User: The target is a phage head-tail joining protein from Roseobacteraceae: MGEALRHFPLENGLTDNSRDVIDLTAVLRVGNAEPSSVGGSTWNSRLAVDKAQAHVSHSAYPELEIKVGDKLRAVERPGEPWFEVLSINDRMQGRLIVELGEA

The starting binder is an antibody Fv: VH: EVQLVQSGAEVKKPGSSVKVSCKASGYTFTDHRYSWVRQAPGQGLEWMGVINLKKDKTNYAQKFQGRVTITADESTSTAYMELSSLRSEDTAVYYCARHKPGRPSLFAYWGQGTLVTVSS VL: NFMLTQPHSVSESPGKTVTISCTRSSGSIKTSYIQWYQQRPGSAPTTVIYEDDKRPSGVPDRFSGSIDSSSNSASLTISGLKTEDEADYYCQSYDSYKGILVFGGGTKLTVL

Predicted complex (target, then binder):
Amino acid sequence: MGEALRHFPLENGLTDNSRDVIDLTAVLRVGNAEPSSVGGSTWNSRLAVDKAQAHVSHSAYPELEIKVGDKLRAVERPGEPWFEVLSINDRMQGRLIVELGEA
Amino acid sequence: EVQLVQSGAEVKKPGSSVKVSCKASGYTFTDHRYSWVRQAPGQGLEWMGVINLKKDKTNYAQKFQGRVTITADESTSTAYMELSSLRSEDTAVYYCARHKPGRPSLFAYWGQGTLVTVSS
Amino acid sequence: NFMLTQPHSVSESPGKTVTISCTRSSGSIKTSYIQWYQQRPGSAPTTVIYEDDKRPSGVPDRFSGSIDSSSNSASLTISGLKTEDEADYYCQSYDSYKGILVFGGGTKLTVL
């Protein structure tokens, strides 16, 4: 189940009024402190502290125009933390994997 | 200066249609979204629909789907709202509003309103 | 679709503080921005709060907006009430998935 995120388009660090601020529901994973040692590891359980990853259905949000350097805000989490878009993997099944750093 | 100037008051009979105009000035017309909002006497604000000229898309409130048509004429920088099959409860002031660029939920400017009276 | 519910009317004396609530019926209040409009008789609405808690230029700082996720509501707070604040107030939100705007039913503020 996803959570509410807000996408803020930027150009050269400034608001890019040519793209829309979009409210979207996406799966957000945020890096944790080192997990206790357990046999085997899962793929995403090893996100680094200050890193995050968002999984966005592009088909659900076709007007989303996300670029490196944009910001996302996790509006449902305590403190409503900000994340910077570091890279985008545009998968062929219409899903975006967005790599984030804490801003 | 940004201005939205609407057409004048109208008196209509039940079963007819009305087309209200909203002329924009002071900026590039086709870069923006324009909504129509109405207000019956003594009642609240009610959103009817939007035209997004930048994307060439319209979207309507379910209540008005099938009766409302929002269009635009780029050559005259004018948005239009047409409401068909008028009833007495459609008596209202009709406003146009321009959205802020990049902010789909936010109105930046309002027209002065157009009173439409539906009576037999 | 969701609804936004406001009290029909509120009243308070000049110099006092009033809070007008706006409760969302389904889905989290945090999923979209809340705007607040003031409408005086015979006039088009004007924005007094946008994007939850921001004031447009020219709106005095005695107007403030807030979000309370525990009650799933937004609030407009007007401190230091003046007689010119007597107006109708509407909250407004947006269903970003369906691309539709939603207004609250409006609140008549009387300053006695």

Where does it sit on the target?

Expert: It covers a largely acidic patch of loops and strands. The heavy chain meets target S18, D20, V21, E63 and E65, while the light chain meets target A4, R6, D23, V75, E76 and E80. Numbering is sequential along each chain. All structures and outcomes here are computed, and none is measured. Each mutant is compared with the template, the best design so far.

User: What does light-chain T31I do?

Expert: This CDR-L1 threonine rests against target A4. Predicted affinity is about the same with isoleucine, so the template stays. The new side chain also meets A4, which may explain the tie. Nearby, the light chain gains hydrogen bonds to target R6 and D23 but loses contact with E76.

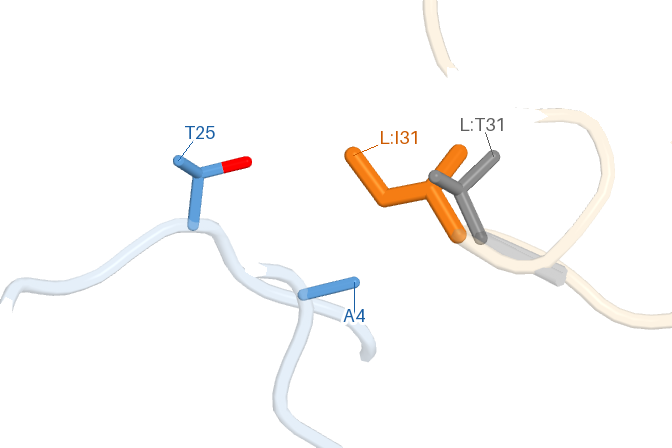
Light-chain T31I near target A4 and T25, with the old side chain gray, the new one orange and target residues blue. Here and below, any dashes link polar atoms that lie close in one sampled model; a bond that most other predictions lack is treated as absent in the text.

User: And heavy-chain K57R?

Expert: The lysine, in CDR-H2, forms a salt bridge with target E63. The mutant is predicted to bind more tightly and becomes the template. Arginine keeps the bridge and lies against target P62 and E63, while heavy-chain N52 gains a hydrogen bond to E63. The broad guanidinium group probably adds packing while preserving the charge pairing.

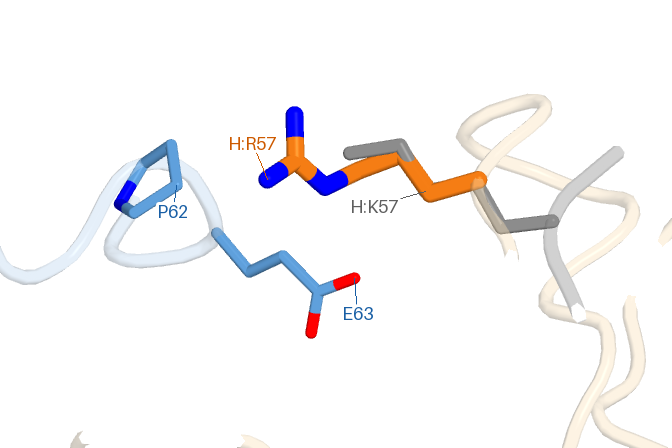
Heavy-chain K57R beside target P62 and E63.

User: What about light-chain G99I?

Expert: This CDR-L3 glycine has no consistent contact with the target. Computed binding goes up, and the edit is carried forward. Isoleucine only grazes target E63, so contacts explain little; it may help by restricting a flexible loop.

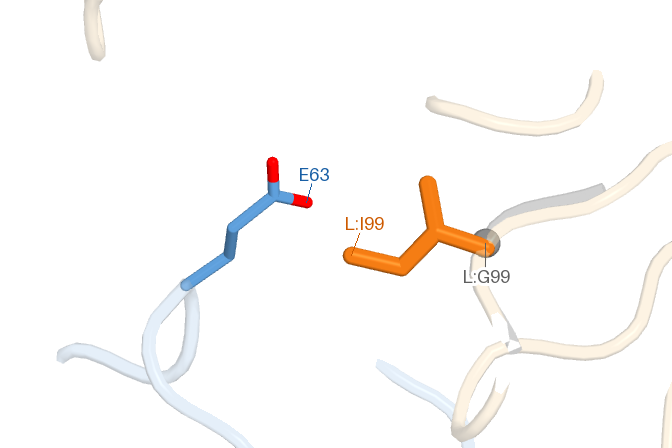
Light-chain G99I with target E63.

User: How does heavy-chain N52H fare with light-chain K30A and S32H?

Expert: Heavy-chain N52 hydrogen-bonds to target E63. Light-chain K30 bonds to the backbone of target V75 and pairs with E80, while light-chain S32 brushes target R6 and D23. Predicted affinity falls sharply, and the template stands. Light-chain H32 settles against target D23, but the other new residues make only faint contacts. Losing several polar interactions together is a plausible cause, though no edit can be singled out.

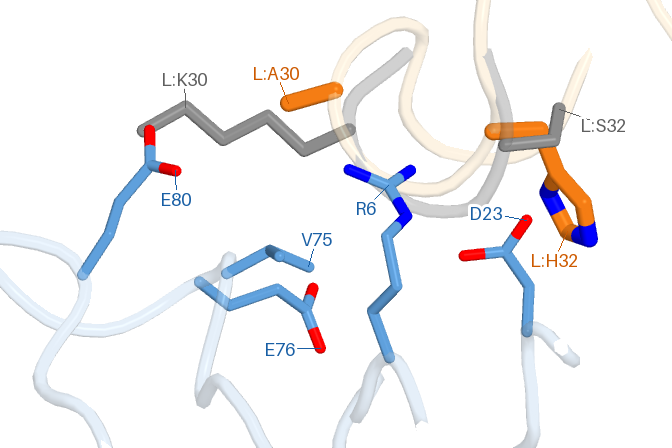
Light-chain K30A and S32H among target R6, D23, V75, E76 and E80.

User: What about heavy-chain P101S with light-chain Y33H and I99Q?

Expert: Light-chain Y33 lies against target R6, while heavy-chain P101 and light-chain I99 skim target N17 and E63, respectively. The combination is predicted to be strongly deleterious and is dropped. The mutant cannot be placed reliably on the target, so its contacts offer no explanation.

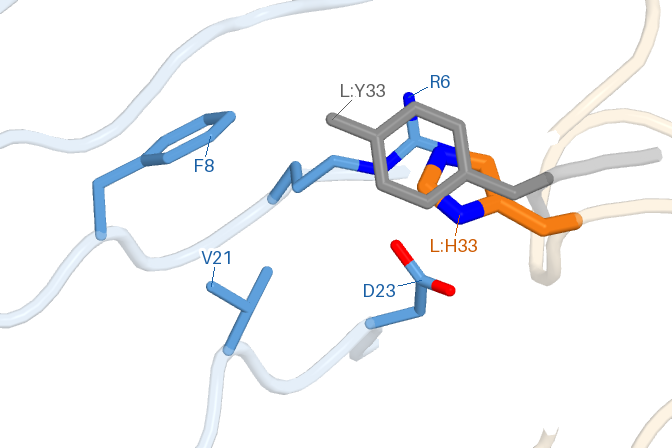
Light-chain Y33H with target R6, F8, V21 and D23.

User: Suppose heavy-chain K55H and P104I come with light-chain S32Y?

Expert: Heavy-chain K55 forms a salt bridge with target E65, heavy-chain P104 rests on target D20, and light-chain S32 lightly meets target R6 and D23. This mutant is predicted to bind more weakly and is set aside. Histidine hydrogen-bonds to target E65, isoleucine reaches D20, I22 and E63, and tyrosine meets D23. Backbone hydrogen bonds appear, but other binder residues lose packing against target V21, D23 and Y61. The lost charge pair or a shifted CDR-H3 could outweigh the gains.

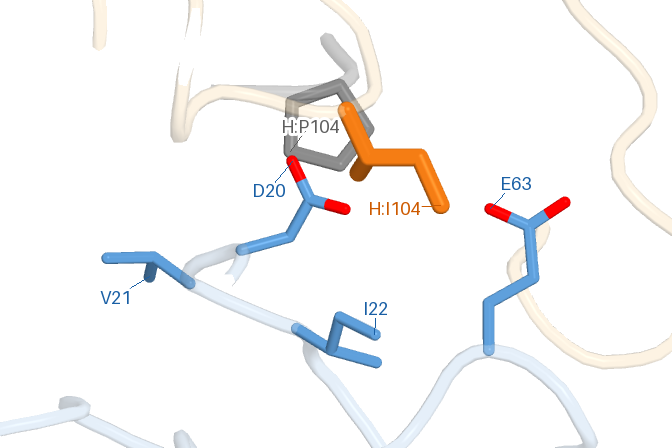
Heavy-chain P104I beside target D20, V21, I22 and E63.

User: And heavy-chain N52P and P104D with light-chain S96F?

Expert: The asparagine bonds to target E63, the proline sits on D20, and the serine hydrogen-bonds to the backbone of D23. Computed binding drops steeply, so the template is unchanged. No dependable binding geometry emerges. On chemical grounds, the edits remove two hydrogen-bonding side chains and put a negative charge near target D20, any of which might hurt.

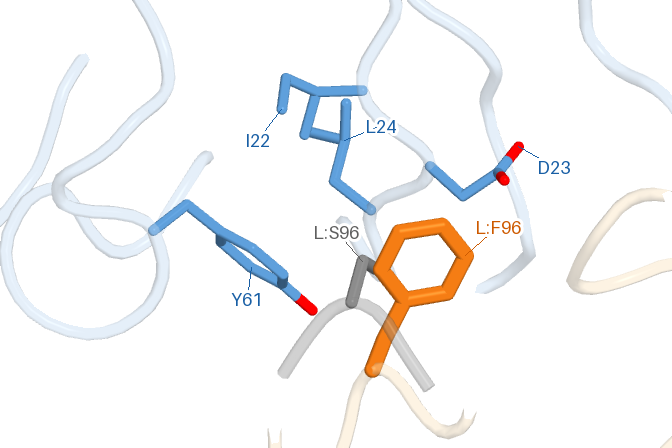
Light-chain S96F, laid onto the template's pose, with target I22, D23, L24 and Y61.

User: What happens with heavy-chain L106V plus light-chain T31I and L101W?

Expert: Neither leucine, in CDR-H3 or CDR-L3, makes steady contact with the target, and the threonine touches target A4. Together the edits are predicted to stabilize the complex, and all three enter the template. Light-chain I31 spans target A4 and E76, although light-chain K30 loses its packing against target V75. The valine and tryptophan have no lasting target contacts and might act by shaping the loops. Light-chain T31I alone is predicted to be neutral in the starting design, so the credit stays with the combination.

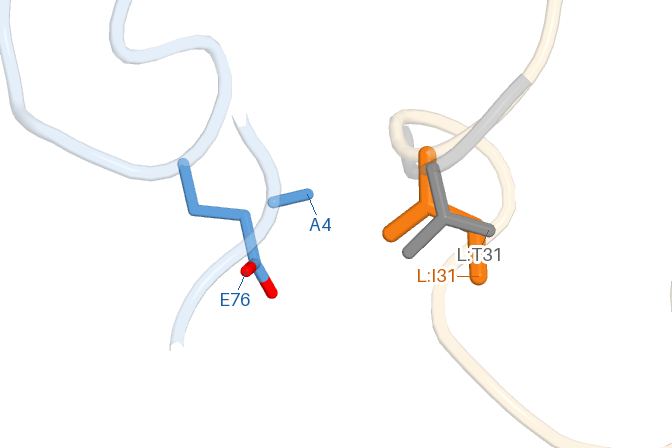
Light-chain T31I with target A4 and E76.

User: What does heavy-chain P101A do?

Expert: This CDR-H3 proline only just reaches target N17. The edit is predicted to be neutral and is not kept. Alanine makes the same glancing contact, suggesting that the ring contributes little here.

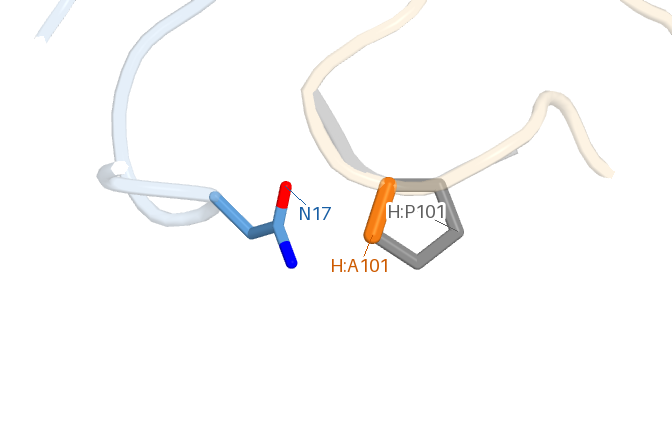
Heavy-chain P101A near target N17.

User: And heavy-chain R103K?

Expert: The arginine, also in CDR-H3, lies against target V21. Computed binding hardly moves, and the template stays. Lysine merely brushes target D20 and V21, while heavy-chain G102 gains a backbone hydrogen bond with target N17, perhaps offsetting the reduced packing.

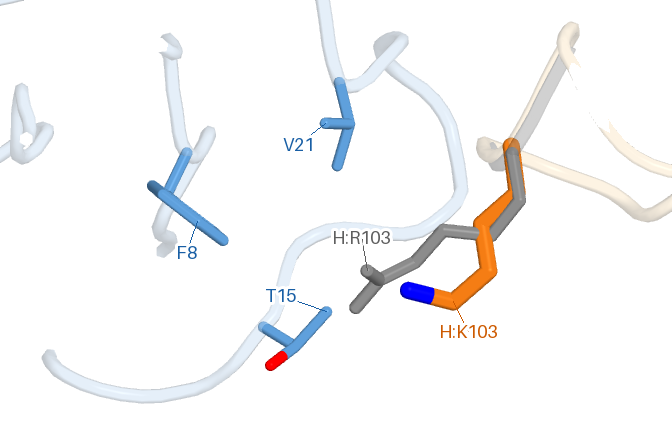
Heavy-chain R103K with target F8, T15 and V21.

User: How about heavy-chain R33N and P101S with light-chain Y97L?

Expert: In the template, heavy-chain R33 in CDR-H1 forms salt bridges with both target D20 and E63. The proline grazes target N17, and the tyrosine covers A60 and Y61. The mutant is predicted to bind far more weakly and is discarded. Serine and leucine keep their predecessors' partners, but asparagine scarcely reaches target D20. Heavy-chain N52 also loses its bond to target E63, and packing against P62 and E76 disappears. Removing a positive charge between two acids is the likeliest cause, though that edit is not isolated.

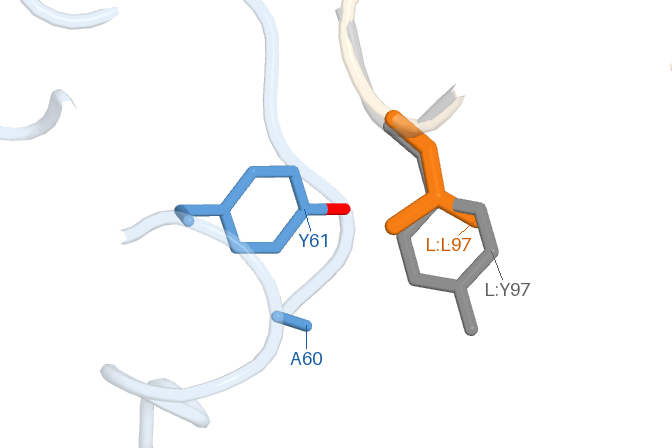
Light-chain Y97L beside target A60 and Y61.

User: What about heavy-chain P104L with light-chain S96P and Y97P?

Expert: The original proline rests on target D20, the serine bonds to the D23 backbone, and the tyrosine contacts A60 and Y61. Predicted affinity falls, so none is kept. Leucine reaches target D20, I22 and E63, with new backbone hydrogen bonds along CDR-H3. Light-chain P96 meets target D23 and Y61 without the hydrogen bond, and light-chain P97 retains only target Y61. Adjacent prolines may distort CDR-L3, although the larger heavy-chain residue could also contribute.

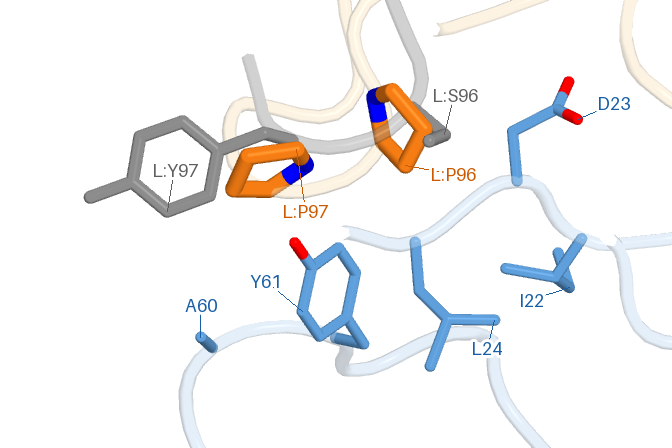
Light-chain S96P and Y97P among target I22, D23, L24, A60 and Y61.

User: And light-chain I31S, Y97P and I99G together?

Expert: Light-chain I31 contacts target A4 and E76, the tyrosine covers target A60 and Y61, and light-chain I99 skims target E63. These edits are predicted to destabilize the complex, and the template holds. Serine makes only faint contacts, proline loses target A60, and glycine has no steady partner. Reduced nonpolar surface probably matters, and light-chain I99G undoes an edit predicted to be beneficial by itself.

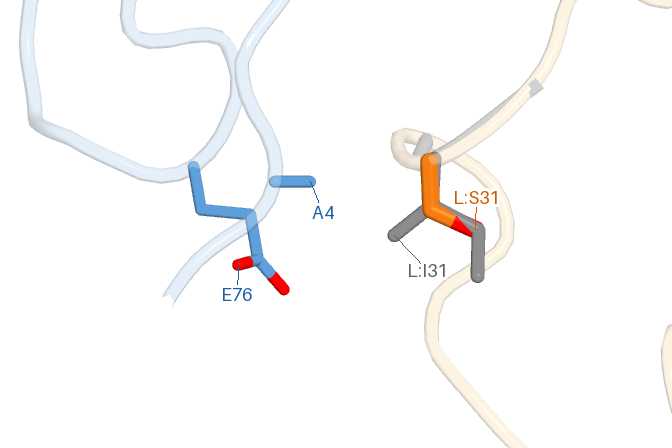
Light-chain I31S near target A4 and E76.

User: What does heavy-chain P104F do alone?

Expert: The proline sits against target D20. Computed binding goes down, so proline stays. Phenylalanine nevertheless touches target D20, I22 and E63, and new hydrogen bonds form to N17, D20 and P62. Those contacts do not explain the loss. Proline may hold CDR-H3 in a favorable shape, which would also fit the mutants carrying isoleucine, leucine or aspartate here.

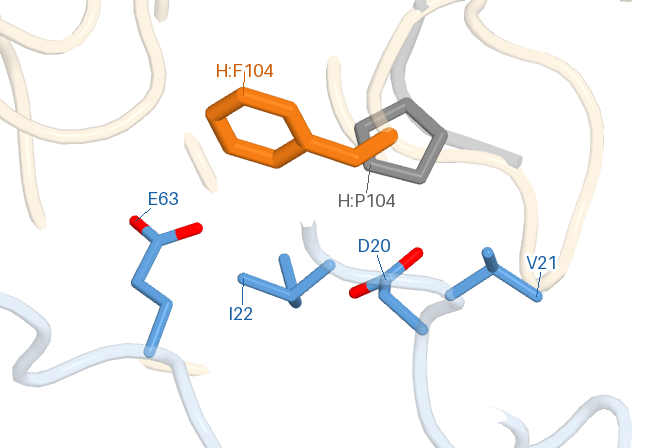
Heavy-chain P104F with target D20, V21, I22 and E63.

User: And light-chain S96Y?

Expert: This serine nestles against target D23 and hydrogen-bonds to its backbone. The edit is predicted to be deleterious and is left out. Tyrosine contacts target I22 and D23 but lacks that bond, and light-chain I31 loses touch with target E76. A small hydrogen-bond donor seems to suit this spot, consistent with the phenylalanine and proline mutants.

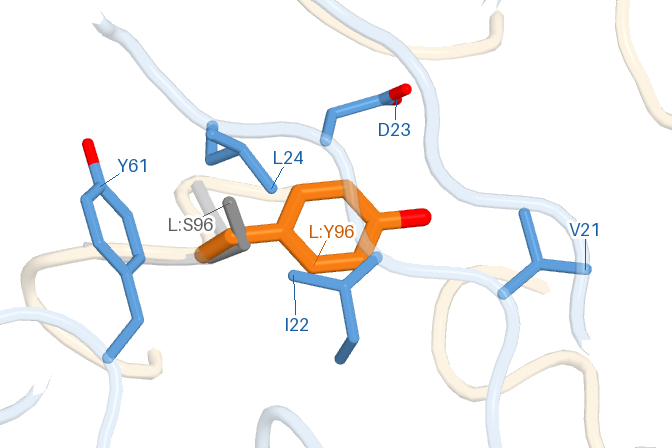
Light-chain S96Y among target V21, I22, D23, L24 and Y61.

User: How does light-chain Y33Q fare?

Expert: The CDR-L1 tyrosine leans on target R6. Predicted affinity is essentially level, and the template is retained. Glutamine also lies against R6, suggesting that an aromatic ring is not required. Light-chain K30 gains a backbone hydrogen bond to target R6, while contact with target E76 is lost.

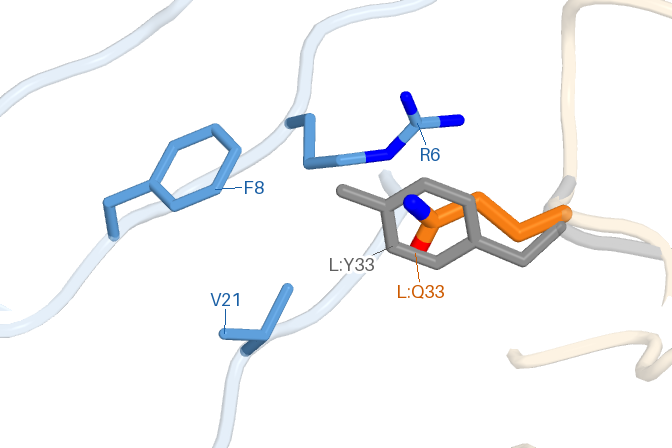
Light-chain Y33Q beside target R6, F8 and V21.

User: What about light-chain K30I?

Expert: The lysine hydrogen-bonds to the backbone of target V75 and forms a salt bridge with E80. The mutant is predicted to bind about as tightly as the template and does not replace it. Isoleucine trades both interactions for packing against target E76, and heavy-chain G102 gains a backbone bond with target N17. Either these compensate or the lysine's interactions are worth little.

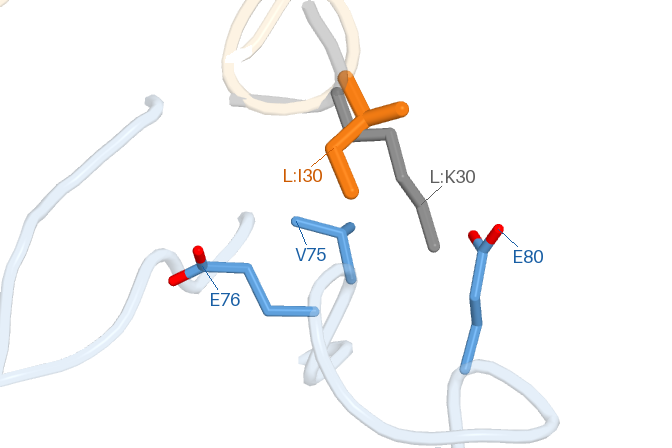
Light-chain K30I with target V75, E76 and E80.

User: Which design is best overall?

Expert: The predictions favor the current template: VH: EVQLVQSGAEVKKPGSSVKVSCKASGYTFTDHRYSWVRQAPGQGLEWMGVINLKKDRTNYAQKFQGRVTITADESTSTAYMELSSLRSEDTAVYYCARHKPGRPSVFAYWGQGTLVTVSS VL: NFMLTQPHSVSESPGKTVTISCTRSSGSIKISYIQWYQQRPGSAPTTVIYEDDKRPSGVPDRFSGSIDSSSNSASLTISGLKTEDEADYYCQSYDSYKIIWVFGGGTKLTVL

It carries heavy-chain K57R and L106V with light-chain T31I, G99I and L101W. It is predicted to bind far more tightly than the start, and its interface is modelled with confidence.

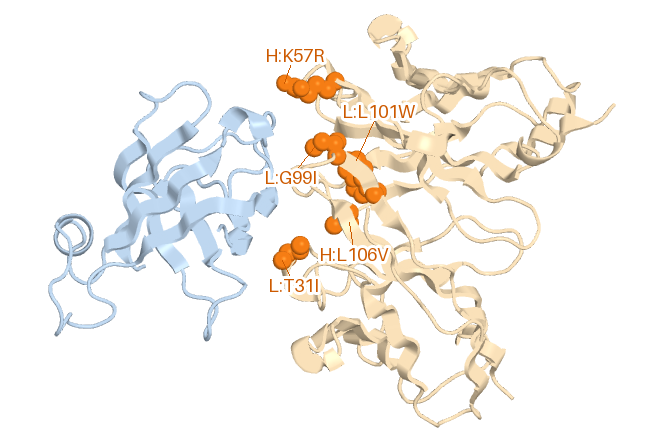
The whole final complex, with the target pale blue, the binder pale orange and side chains that differ from the start as orange spheres.

User: What does this target want from a binder?

Expert: The predictions favor positive and polar side chains facing target D20, E63 and E65: heavy-chain R33, N52, K55 and R57. Only the preference for arginine over lysine at heavy-chain 57 is isolated; support for the others comes from contacts and combined edits. In CDR-H3, they favor heavy-chain P104 against target D20, near the backbone bond between heavy-chain G102 and target V21.

They also favor a small hydrogen-bond donor, light-chain S96, at target D23, and isoleucine over glycine at light-chain 99. Less certainly, they favor nonpolar bulk from light-chain I31 at target A4 and light-chain Y97 at target A60 and Y61. Heavy-chain 101 and 103 and light-chain 30 and 33 each tolerate the one replacement made alone.

The predictions argue against removing positive charge from the acidic patch, putting consecutive prolines in CDR-L3, or placing bulky residues at heavy-chain 104 or light-chain 96, where reaching more of the target comes with lower predicted affinity.